# Editing a nanobody against a plasmid stabilization system protein

The surface this nanobody covers is made of a strand near the target's N-terminus and helices that mix hydrophobic and charged side chains. The target is a plasmid stabilization system protein from Acidicapsa dinghuensis.

Target sequence: MRIRWLRQALRTLDEEATYIAADDKTAARLVVGRILEAVERLSEQPGAGRPGRVPGTRELVVRNTRYILPYRVRGDTIEILRVFHASRRPPKRW

Starting nanobody: QVQLVESGGGLVQAGGSLRLSCAASGRTISEYYVAWFRQAPGKEREFVAAVTDTGLARYADSVKGRFTISRDNAKNTVFLQMNSLKPEDTAVYYCAAIESGYTSTRAEYYDYWGQGTQVTVSS

Predicted complex (target, then binder):
């Protein structure tokens, strides 16, 4: 299946990478790599996440990070809605 | 509409380095997610590395720590720095692009392709 990142999802990926890199560039590259790898596995297993808190979405926990990827399946495409840090309060809508 | 031209391939001894370039024309490279694929004789095209429009990178396990992908939007070019080359890295290297917002390690999802540049690593 195709992987499409919504604009906000790419923005949050870049913001989190920049935040981590301010203190540790190696850690930032590792976390980004884990997120991108987890997203690629979704293209093969679109049901791997759990049912999302927002109706019509699913959530993938990125192993060995504190990030959660809310996503939805639309036709042959998986849409990544946000890169979300698990310690933050989730919004009512993604 | 974007045209991609690879350069920088050649013959190099094992342990050596090469830097590949993917020059874009017709459209700005900042509109794309750009990847390198490679194909050895008798094998399928395999993913090597990709970079987002903001510079975040993904690598195949076989090249992590040895290869670095980067982009220079002012030059409209994406680079692949290849260090510690092995005979197993011998292949034709292709630059490919898909509209920004999409990501993939699968060649079938890329819309634009260069013609390739040969890399040969001798023992």
């Amino acid at each position: 299946m195709r992987i499409r990142w919504l604009r906000q999802a790419l923005r949050t990926l870049d913001e989190e990478a920049t935040y981590i890199a301010a203190d540790d560039k190696t850690a930032a590259r590792l976390v980004v790599g884990r997120i991108l790898e987890a997203v690629e596995r979704l293209s093969e297993q679109p049901g791997a996440g759990r049912p999302g808190r927002v109706p019509g979405t699913r959530e993938l926990v990125v192993r060995n990070t504190r990030y959660i990827l809310p996503y939805r399946v639309r036709g042959d495409t998986i849409e990544i809605l946000r890169v979300f840090h698990a310690s933050r309060r989730p919004p009512k809508r993604w | 509409q974007v045209q991609l031209v690879e350069s920088g391939g050649g013959l190099v001894q094992a342990g050596g380095s090469l830097r590949l370039s993917c020059a874009a024309s017709g459209r700005t490279i900042s509109e794309y997610y750009v990847a390198w694929f490679r194909q050895a004789p008798g094998k399928e095209r395999e993913f090597v590395a990709a970079v987002t429009d903001t510079g975040l990178a993904r690598y195949a396990d076989s090249v992590k720590g040895r290869f670095t992908i980067s982009r220079d939007n002012a030059k409209n070019t994406v680079f692949l720095q290849m260090n510690s080359l092995k005979p197993e890295d011998t292949a034709v290297y292709y630059c490919a692009a898909i509209e920004s917002g999409y990501t993939s390690t699968r060649a079938e999802y890329y819309d634009y392709w260069g013609q390739g540049t040969q890399v040969t690593v001798s023992s």

All structures and effects described here come from computation, and none was measured in an experiment. Residues are numbered sequentially along each chain, without an antibody numbering scheme. Each mutant is made from the baseline, the best nanobody so far.

## T54K/G101S/T105I

The nanobody's Thr54, in CDR2, hydrogen-bonds to target Asp14, while in CDR3 Gly101 pairs with the backbone of target Trp5 and Thr105 hydrogen-bonds to target Glu40. What happens when they become lysine, serine and isoleucine?

Predicted affinity is far lower, and the mutant cannot be placed reliably on the target. Losing two hydroxyls that face acidic residues is a plausible cause.

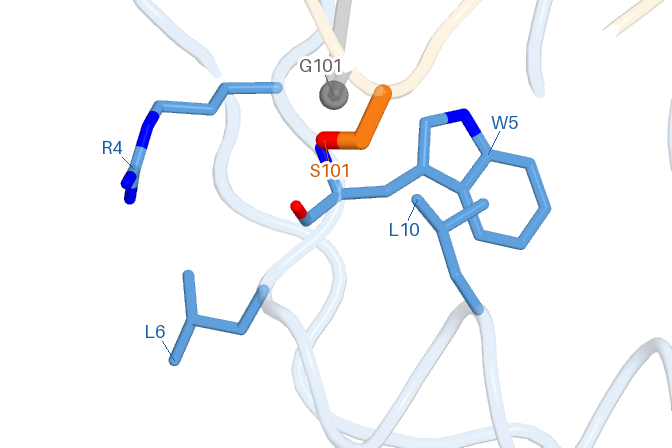
G101S is overlaid on the baseline pose, with the old residue gray, the new one orange and target Arg4, Trp5, Leu6 and Leu10 blue. Here and below, any dashes link polar atoms that lie close in one sampled model; some don't hold up in repeat predictions, and the text doesn't count them.

## L56I/A57T/G101D

In CDR2, Leu56 rests against target Leu13, Ala17 and Val32, and Ala57 grazes target Val32 and Leu36. How do isoleucine and threonine fare there, with aspartate replacing Gly101 beside target Trp5?

This mutant is expected to be a much weaker binder. Its binding mode is uncertain, but two adjacent beta-branched residues may fit the hydrophobic patch poorly.

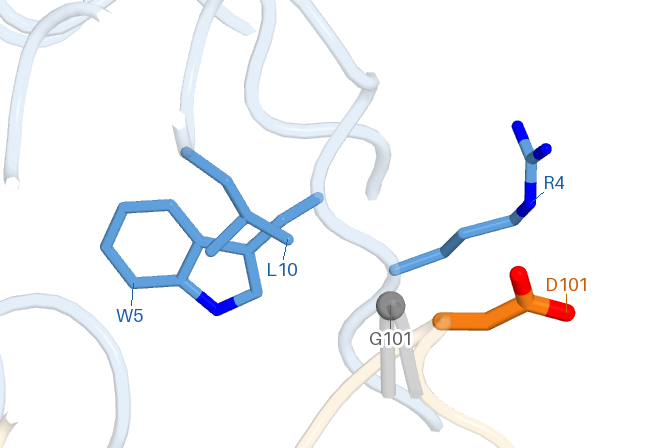
G101D is laid onto the baseline pose near target Arg4, Trp5 and Leu10.

## G101W/T105P

Gly101 and Thr105 both make hydrogen bonds through their backbones, to target Trp5 and Glu40 respectively. What do tryptophan and proline do in their place?

They lower predicted affinity sharply, and no dependable complex emerges. Proline has neither a backbone NH nor a hydroxyl to offer Glu40, which may matter whatever the tryptophan does.

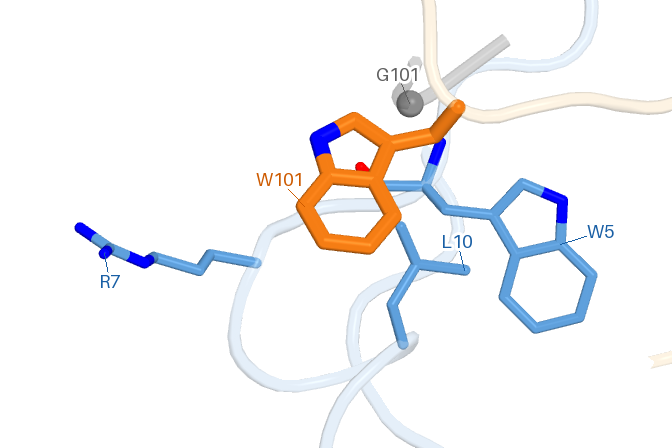
G101W is superimposed on the baseline pose beside target Trp5, Arg7 and Leu10.

## G101I/T103V

Thr103 in CDR3 pairs with the backbone of target Ile3, and both hydrogen-bonds to and lies against target Trp5. What if it becomes valine while Gly101, the backbone partner of Trp5, becomes isoleucine?

A far weaker binder is expected, with no trustworthy placement. Valine keeps threonine's shape without its hydroxyl, so a lost hydrogen bond is one candidate, though the isoleucine could also contribute.

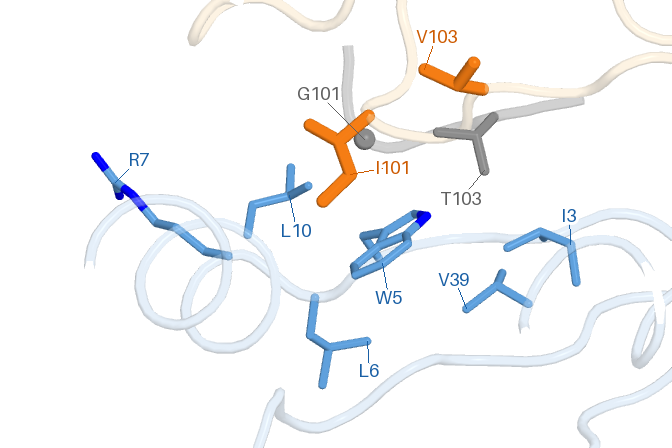
G101I/T103V is overlaid on the baseline pose among target Ile3, Trp5, Arg7, Leu10 and Val39.

## I98E/T103Y

Ile98 in CDR3 only brushes target Arg2, whereas Thr103 is closely engaged with target Ile3 and Trp5. How does the design respond to glutamate at 98 and tyrosine at 103?

Its predicted affinity falls a long way. The contacts cannot be modelled with confidence, but a tyrosine ring may be too large for threonine's place beside Trp5.

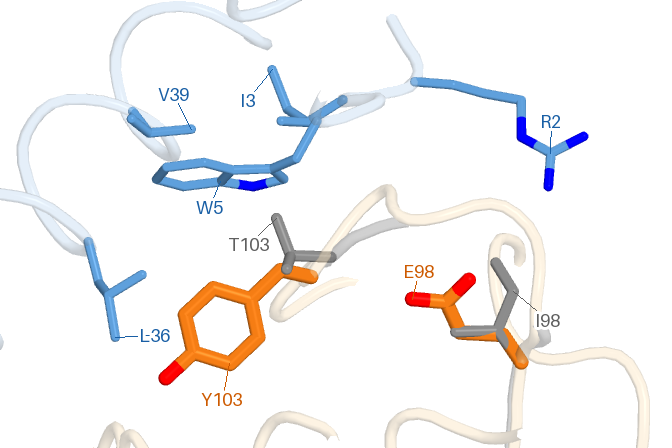
I98E/T103Y is laid onto the baseline pose with target Arg2, Ile3, Trp5, Leu36 and Val39.

## T54S/E99D

Thr54 hydrogen-bonds to and presses against target Asp14, and Glu99 in CDR3 has no lasting target contact. What comes of trimming a carbon from each, to serine and aspartate?

The mutant is expected to be a stronger binder, and both edits join the baseline. Ser54 keeps the hydrogen bond to Asp14, suggesting that the hydroxyl is the useful part, while Asp99 still makes no steady contact. These contacts do not explain the gain, and neither edit can be credited alone.

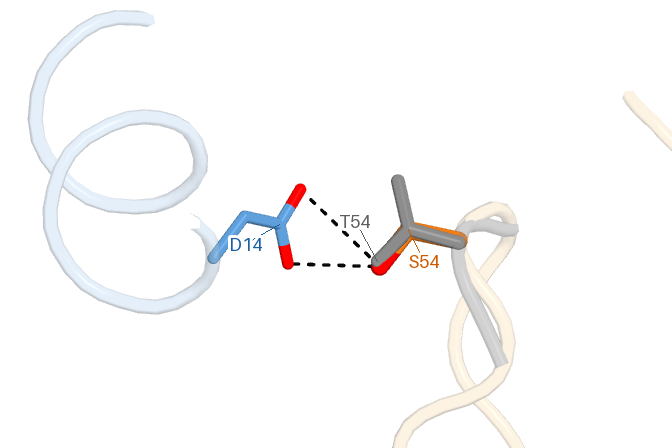
T54S is shown next to target Asp14.

## L56M/Y102F/Y109T

Leu56 covers target Leu13, Ala17 and Val32. In CDR3, Tyr102 lies against target Arg2 and Arg4, and Tyr109 against target Met1 and Arg2, with a hydrogen bond to the Met1 backbone. What follows from methionine, phenylalanine and threonine at these positions?

Predicted affinity is much lower than the new baseline's, and the placement is unreliable. Threonine may be too short to reach Met1, and flexible methionine may fill the hydrophobic patch less well.

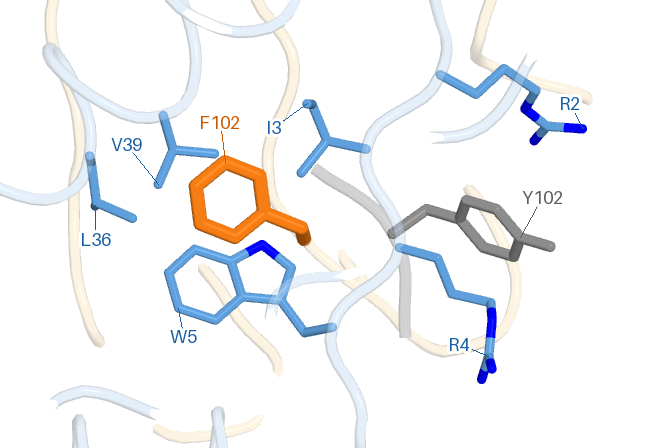
Y102F is superimposed on the baseline pose near target Arg2, Ile3, Arg4 and Trp5.

## D53T/S100A/T103S

Asp53 in CDR2 has no steady partner on the target, Ser100 in CDR3 skims target Leu10, and Thr103 holds target Ile3 and Trp5. What if they become threonine, alanine and serine?

The result is expected to be a much weaker binder. Contacts at 53 and 100 are unchanged, and Ser103 keeps both hydrogen bonds but loses the packing against Trp5. This suggests that threonine's methyl group matters, although the edit is not tested alone.

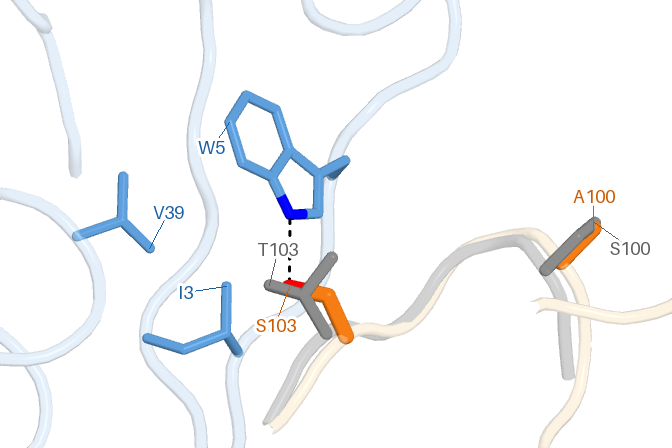
S100A/T103S appears with target Ile3, Trp5 and Val39.

## Y102D/Y109H

Tyr102 leans on target Arg2 and Arg4, and Tyr109 on target Met1 and Arg2. How do aspartate and histidine compare with the two tyrosines?

Predicted affinity is about the same, so the baseline stays. Asp102 forms a salt bridge with Arg4, while His109 still lies against Arg2 but loses Met1. The new charge pair may roughly offset the lost packing and hydrogen bond.

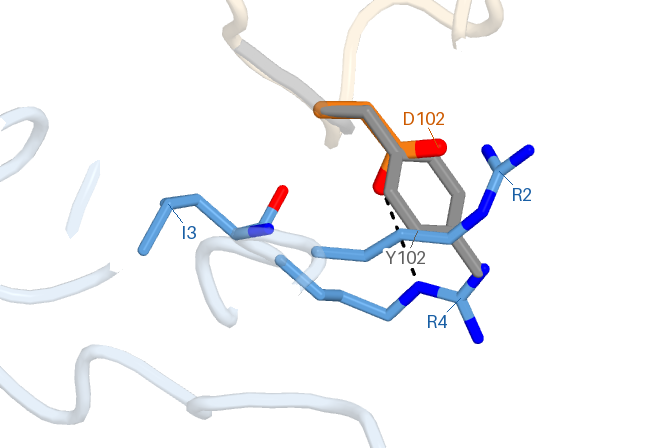
Y102D is drawn beside target Arg2, Ile3 and Arg4.

## Y102N/Y109N

What if the same two tyrosines, which together cover target Met1, Arg2 and Arg4, both become asparagine?

A weaker binder is expected. Asn102 only grazes target Ile3, Arg4 and Trp5, and Asn109 hardly reaches Arg2, although the nanobody's Arg58 gains contact with target Glu40. Small neutral amides seem to give up the aromatic packing with no salt bridge in return.

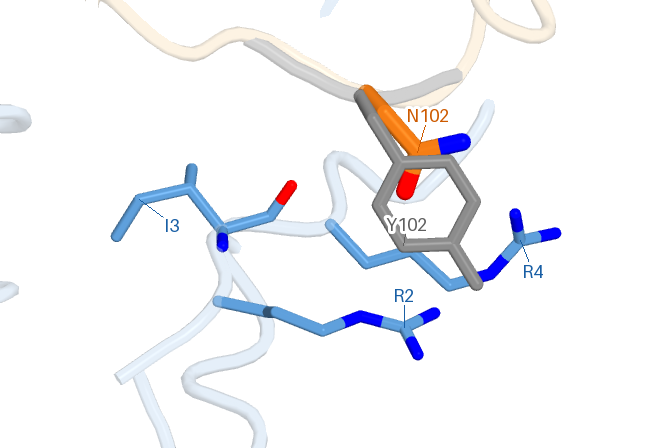
Y102N is shown with target Arg2, Ile3 and Arg4.

## Y102D/S104H

Tyr102 sits against target Arg2 and Arg4, and Ser104 in CDR3 lightly touches target Glu40. What does aspartate at 102 do when paired with histidine at 104?

Predicted affinity drops steeply, leaving no reliable model of the complex. Because Y102D is tolerated alongside Y109H, suspicion falls on His104, which may crowd the loop between its two hydrogen-bonding threonines.

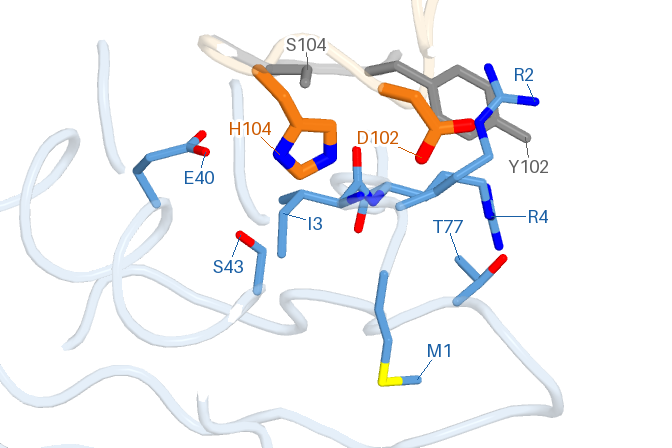
Y102D/S104H is overlaid on the baseline pose near target Arg2, Arg4, Glu40 and Ser43.

## G101P/S104T

Gly101 bonds backbone to backbone with target Trp5, and Ser104 just reaches target Glu40. How do proline and threonine suit these positions?

The mutant is expected to be a far weaker binder, and its position on the target is unresolved. Proline restricts the backbone and removes its NH, which could disrupt pairing with the target strand. Added bulk at 104 may also play a part.

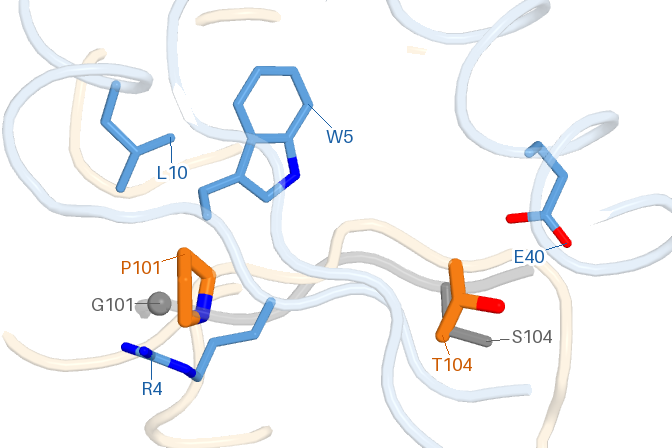
G101P/S104T is laid onto the baseline pose with target Arg4, Trp5, Leu10 and Glu40.

## S100K/T105Y

Ser100 makes glancing contact with target Leu10, and Thr105 holds target Glu40 through both backbone and side chain. What is the effect of the larger lysine and tyrosine?

Predicted affinity is far lower. Lys100 finds no steady partner. Tyr105 lies against target Glu40 and Glu44 and hydrogen-bonds to Glu44, but both bonds to Glu40 are gone, and the new one probably does not make up for them.

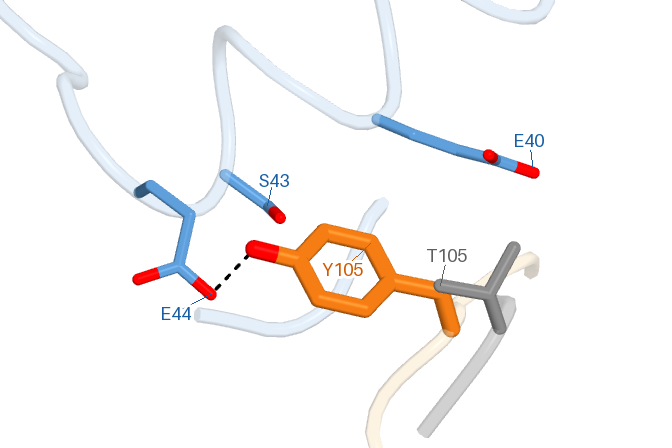
T105Y appears beside target Glu40, Ser43 and Glu44.

## L56V/R58G/T105V

In CDR2, Leu56 contacts target Leu13, Ala17 and Val32, and Arg58 lies along target Leu36 and Glu37. What if they shrink to valine and glycine while valine replaces Thr105, the partner of target Glu40?

A much weaker binder is expected, and no convincing complex is found. The edits remove packing surface from CDR2 and a hydroxyl from CDR3, and either loss could be responsible.

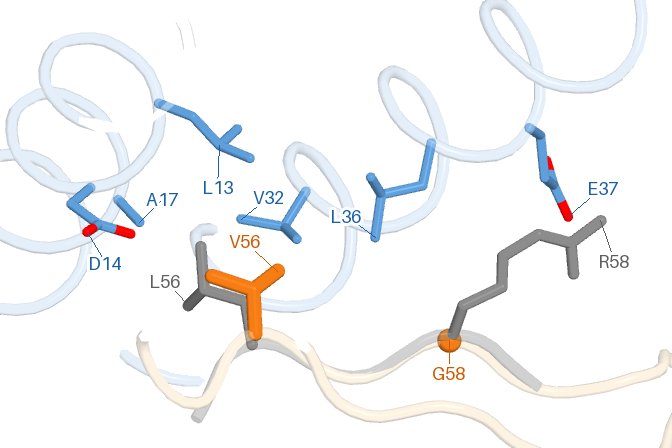
L56V/R58G is superimposed on the baseline pose against target Leu13, Ala17, Val32, Leu36 and Glu37.

## S54N/R58H

Ser54 hydrogen-bonds to target Asp14, and Arg58 spans target Leu36 and Glu37. How does the nanobody fare with asparagine and histidine there?

Its predicted affinity is lower. Asn54 merely brushes Asp14, and His58 keeps Leu36 but loses Glu37. A small hydroxyl and a long, positive side chain appear to match these two acidic residues better.

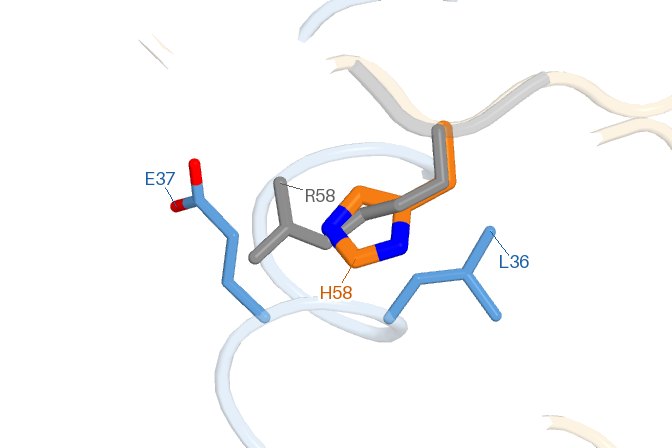
R58H is drawn with target Leu36 and Glu37.

## A57L/Y109K

Ala57 skims target Val32 and Leu36, while Tyr109 covers target Met1 and Arg2 and bonds to the Met1 backbone. What do leucine and lysine bring?

This mutant is expected to be a far weaker binder. Leu57 gains no contact despite its size, and Lys109 loses the hydrogen bond and only grazes Met1 and Arg2. Exchanging a ring for a positive charge near an arginine is a likely cost.

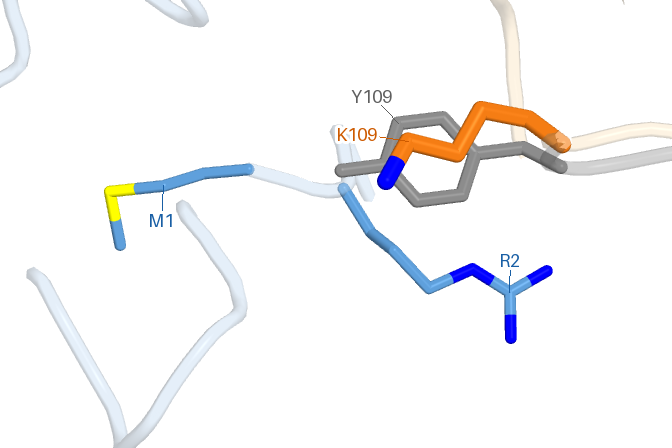
Y109K is shown near target Met1 and Arg2.

## L56M/R58K/S104R

Leu56 sits on target Leu13, Ala17 and Val32, Arg58 on target Leu36 and Glu37, and Ser104 at the edge of target Glu40. What happens with methionine, lysine and arginine in their places?

Predicted affinity is much lower, and the binding mode is too uncertain to show why. Arginine might complement Glu40 in charge yet be too bulky at 104, and the CDR2 edits may loosen the fit against the helices.

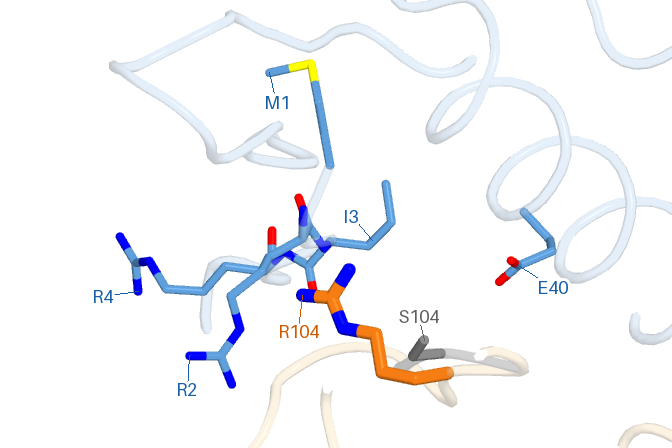
S104R is overlaid on the baseline pose with target Met1, Arg2, Ile3, Arg4 and Glu40.

## S100A/G101L/R106K

In CDR3, Ser100 grazes target Leu10, Gly101 pairs with the backbone of target Trp5, and Arg106 lightly touches target Met1 and Glu40. What if they become alanine, leucine and lysine?

Predicted affinity is higher, and all three edits join the baseline. Leu101 keeps the backbone bond and adds packing against target Arg4 and Arg7, whose long side chains offer nonpolar surface. Lys106 forms a salt bridge with target Glu44, while Ala100 only skims Arg7 and Leu10. The packing and the salt bridge may both help, but their shares cannot be separated. Position 101 evidently has room for a side chain, so the earlier losses there probably reflect the particular residues or their companion edits.

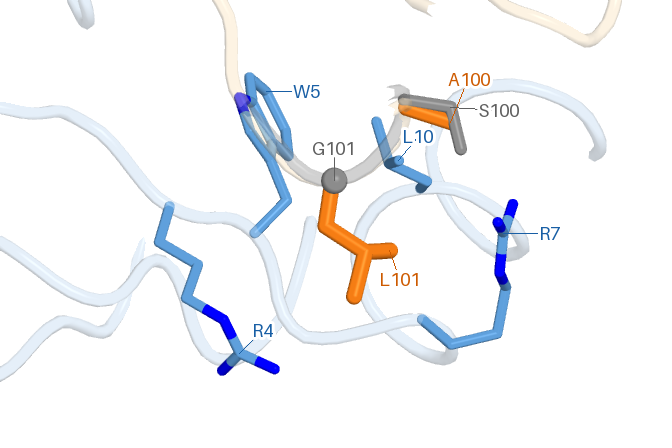
S100A/G101L appears among target Arg4, Trp5, Arg7 and Leu10.

## The design carrying T54S/E99D/S100A/G101L/R106K

The best design overall has this sequence: QVQLVESGGGLVQAGGSLRLSCAASGRTISEYYVAWFRQAPGKEREFVAAVTDSGLARYADSVKGRFTISRDNAKNTVFLQMNSLKPEDTAVYYCAAIDALYTSTKAEYYDYWGQGTQVTVSS

It is expected to be a much stronger binder than the starting nanobody, and its interface is modelled with confidence. In that model the nanobody's unedited Asp53 also forms a salt bridge with target Arg7.

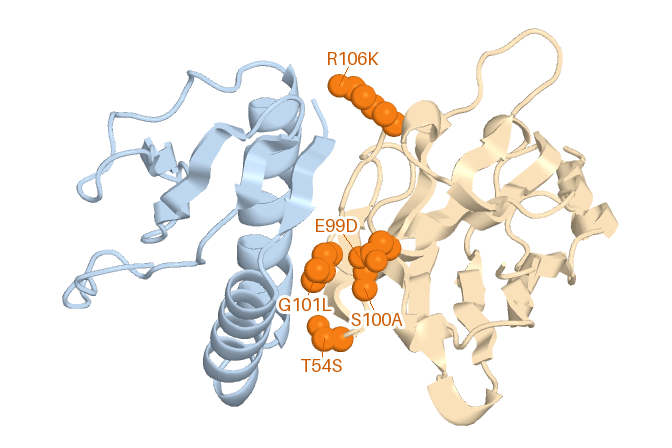
The whole final complex is shown with the target pale blue, the nanobody pale orange and the side chains that differ from the start as orange spheres.

## What does this target want from a binder?

The predictions favor a CDR3 whose backbone pairs with target Trp5 and Ile3 through positions 101 and 103. They favor threonine at 103, which both hydrogen-bonds to and packs against Trp5, and threonine at 105, which bonds twice to target Glu40. Leucine at 101 against target Arg4 and Arg7 and lysine at 106 facing target Glu44 are favored as a set with Ala100. Tyrosines at 102 and 109 cover the target's N-terminal residues, though aspartate and histidine together do about as well.

In CDR2, the predictions favor a small hydroxyl at 54 for target Asp14, leucine at 56 for the hydrophobic patch of target Leu13, Ala17 and Val32, and arginine at 58 across target Leu36 and Glu37. Aspartate at 53 complements target Arg7.

They argue against replacing the nanobody's Leu56, Thr103 or Thr105, enlarging Ala57 or Ser104, putting proline where the loop's backbone makes hydrogen bonds, or giving up the tyrosine contacts with nothing in return. Every mutant carries several edits, so these cautions are inferences from combinations.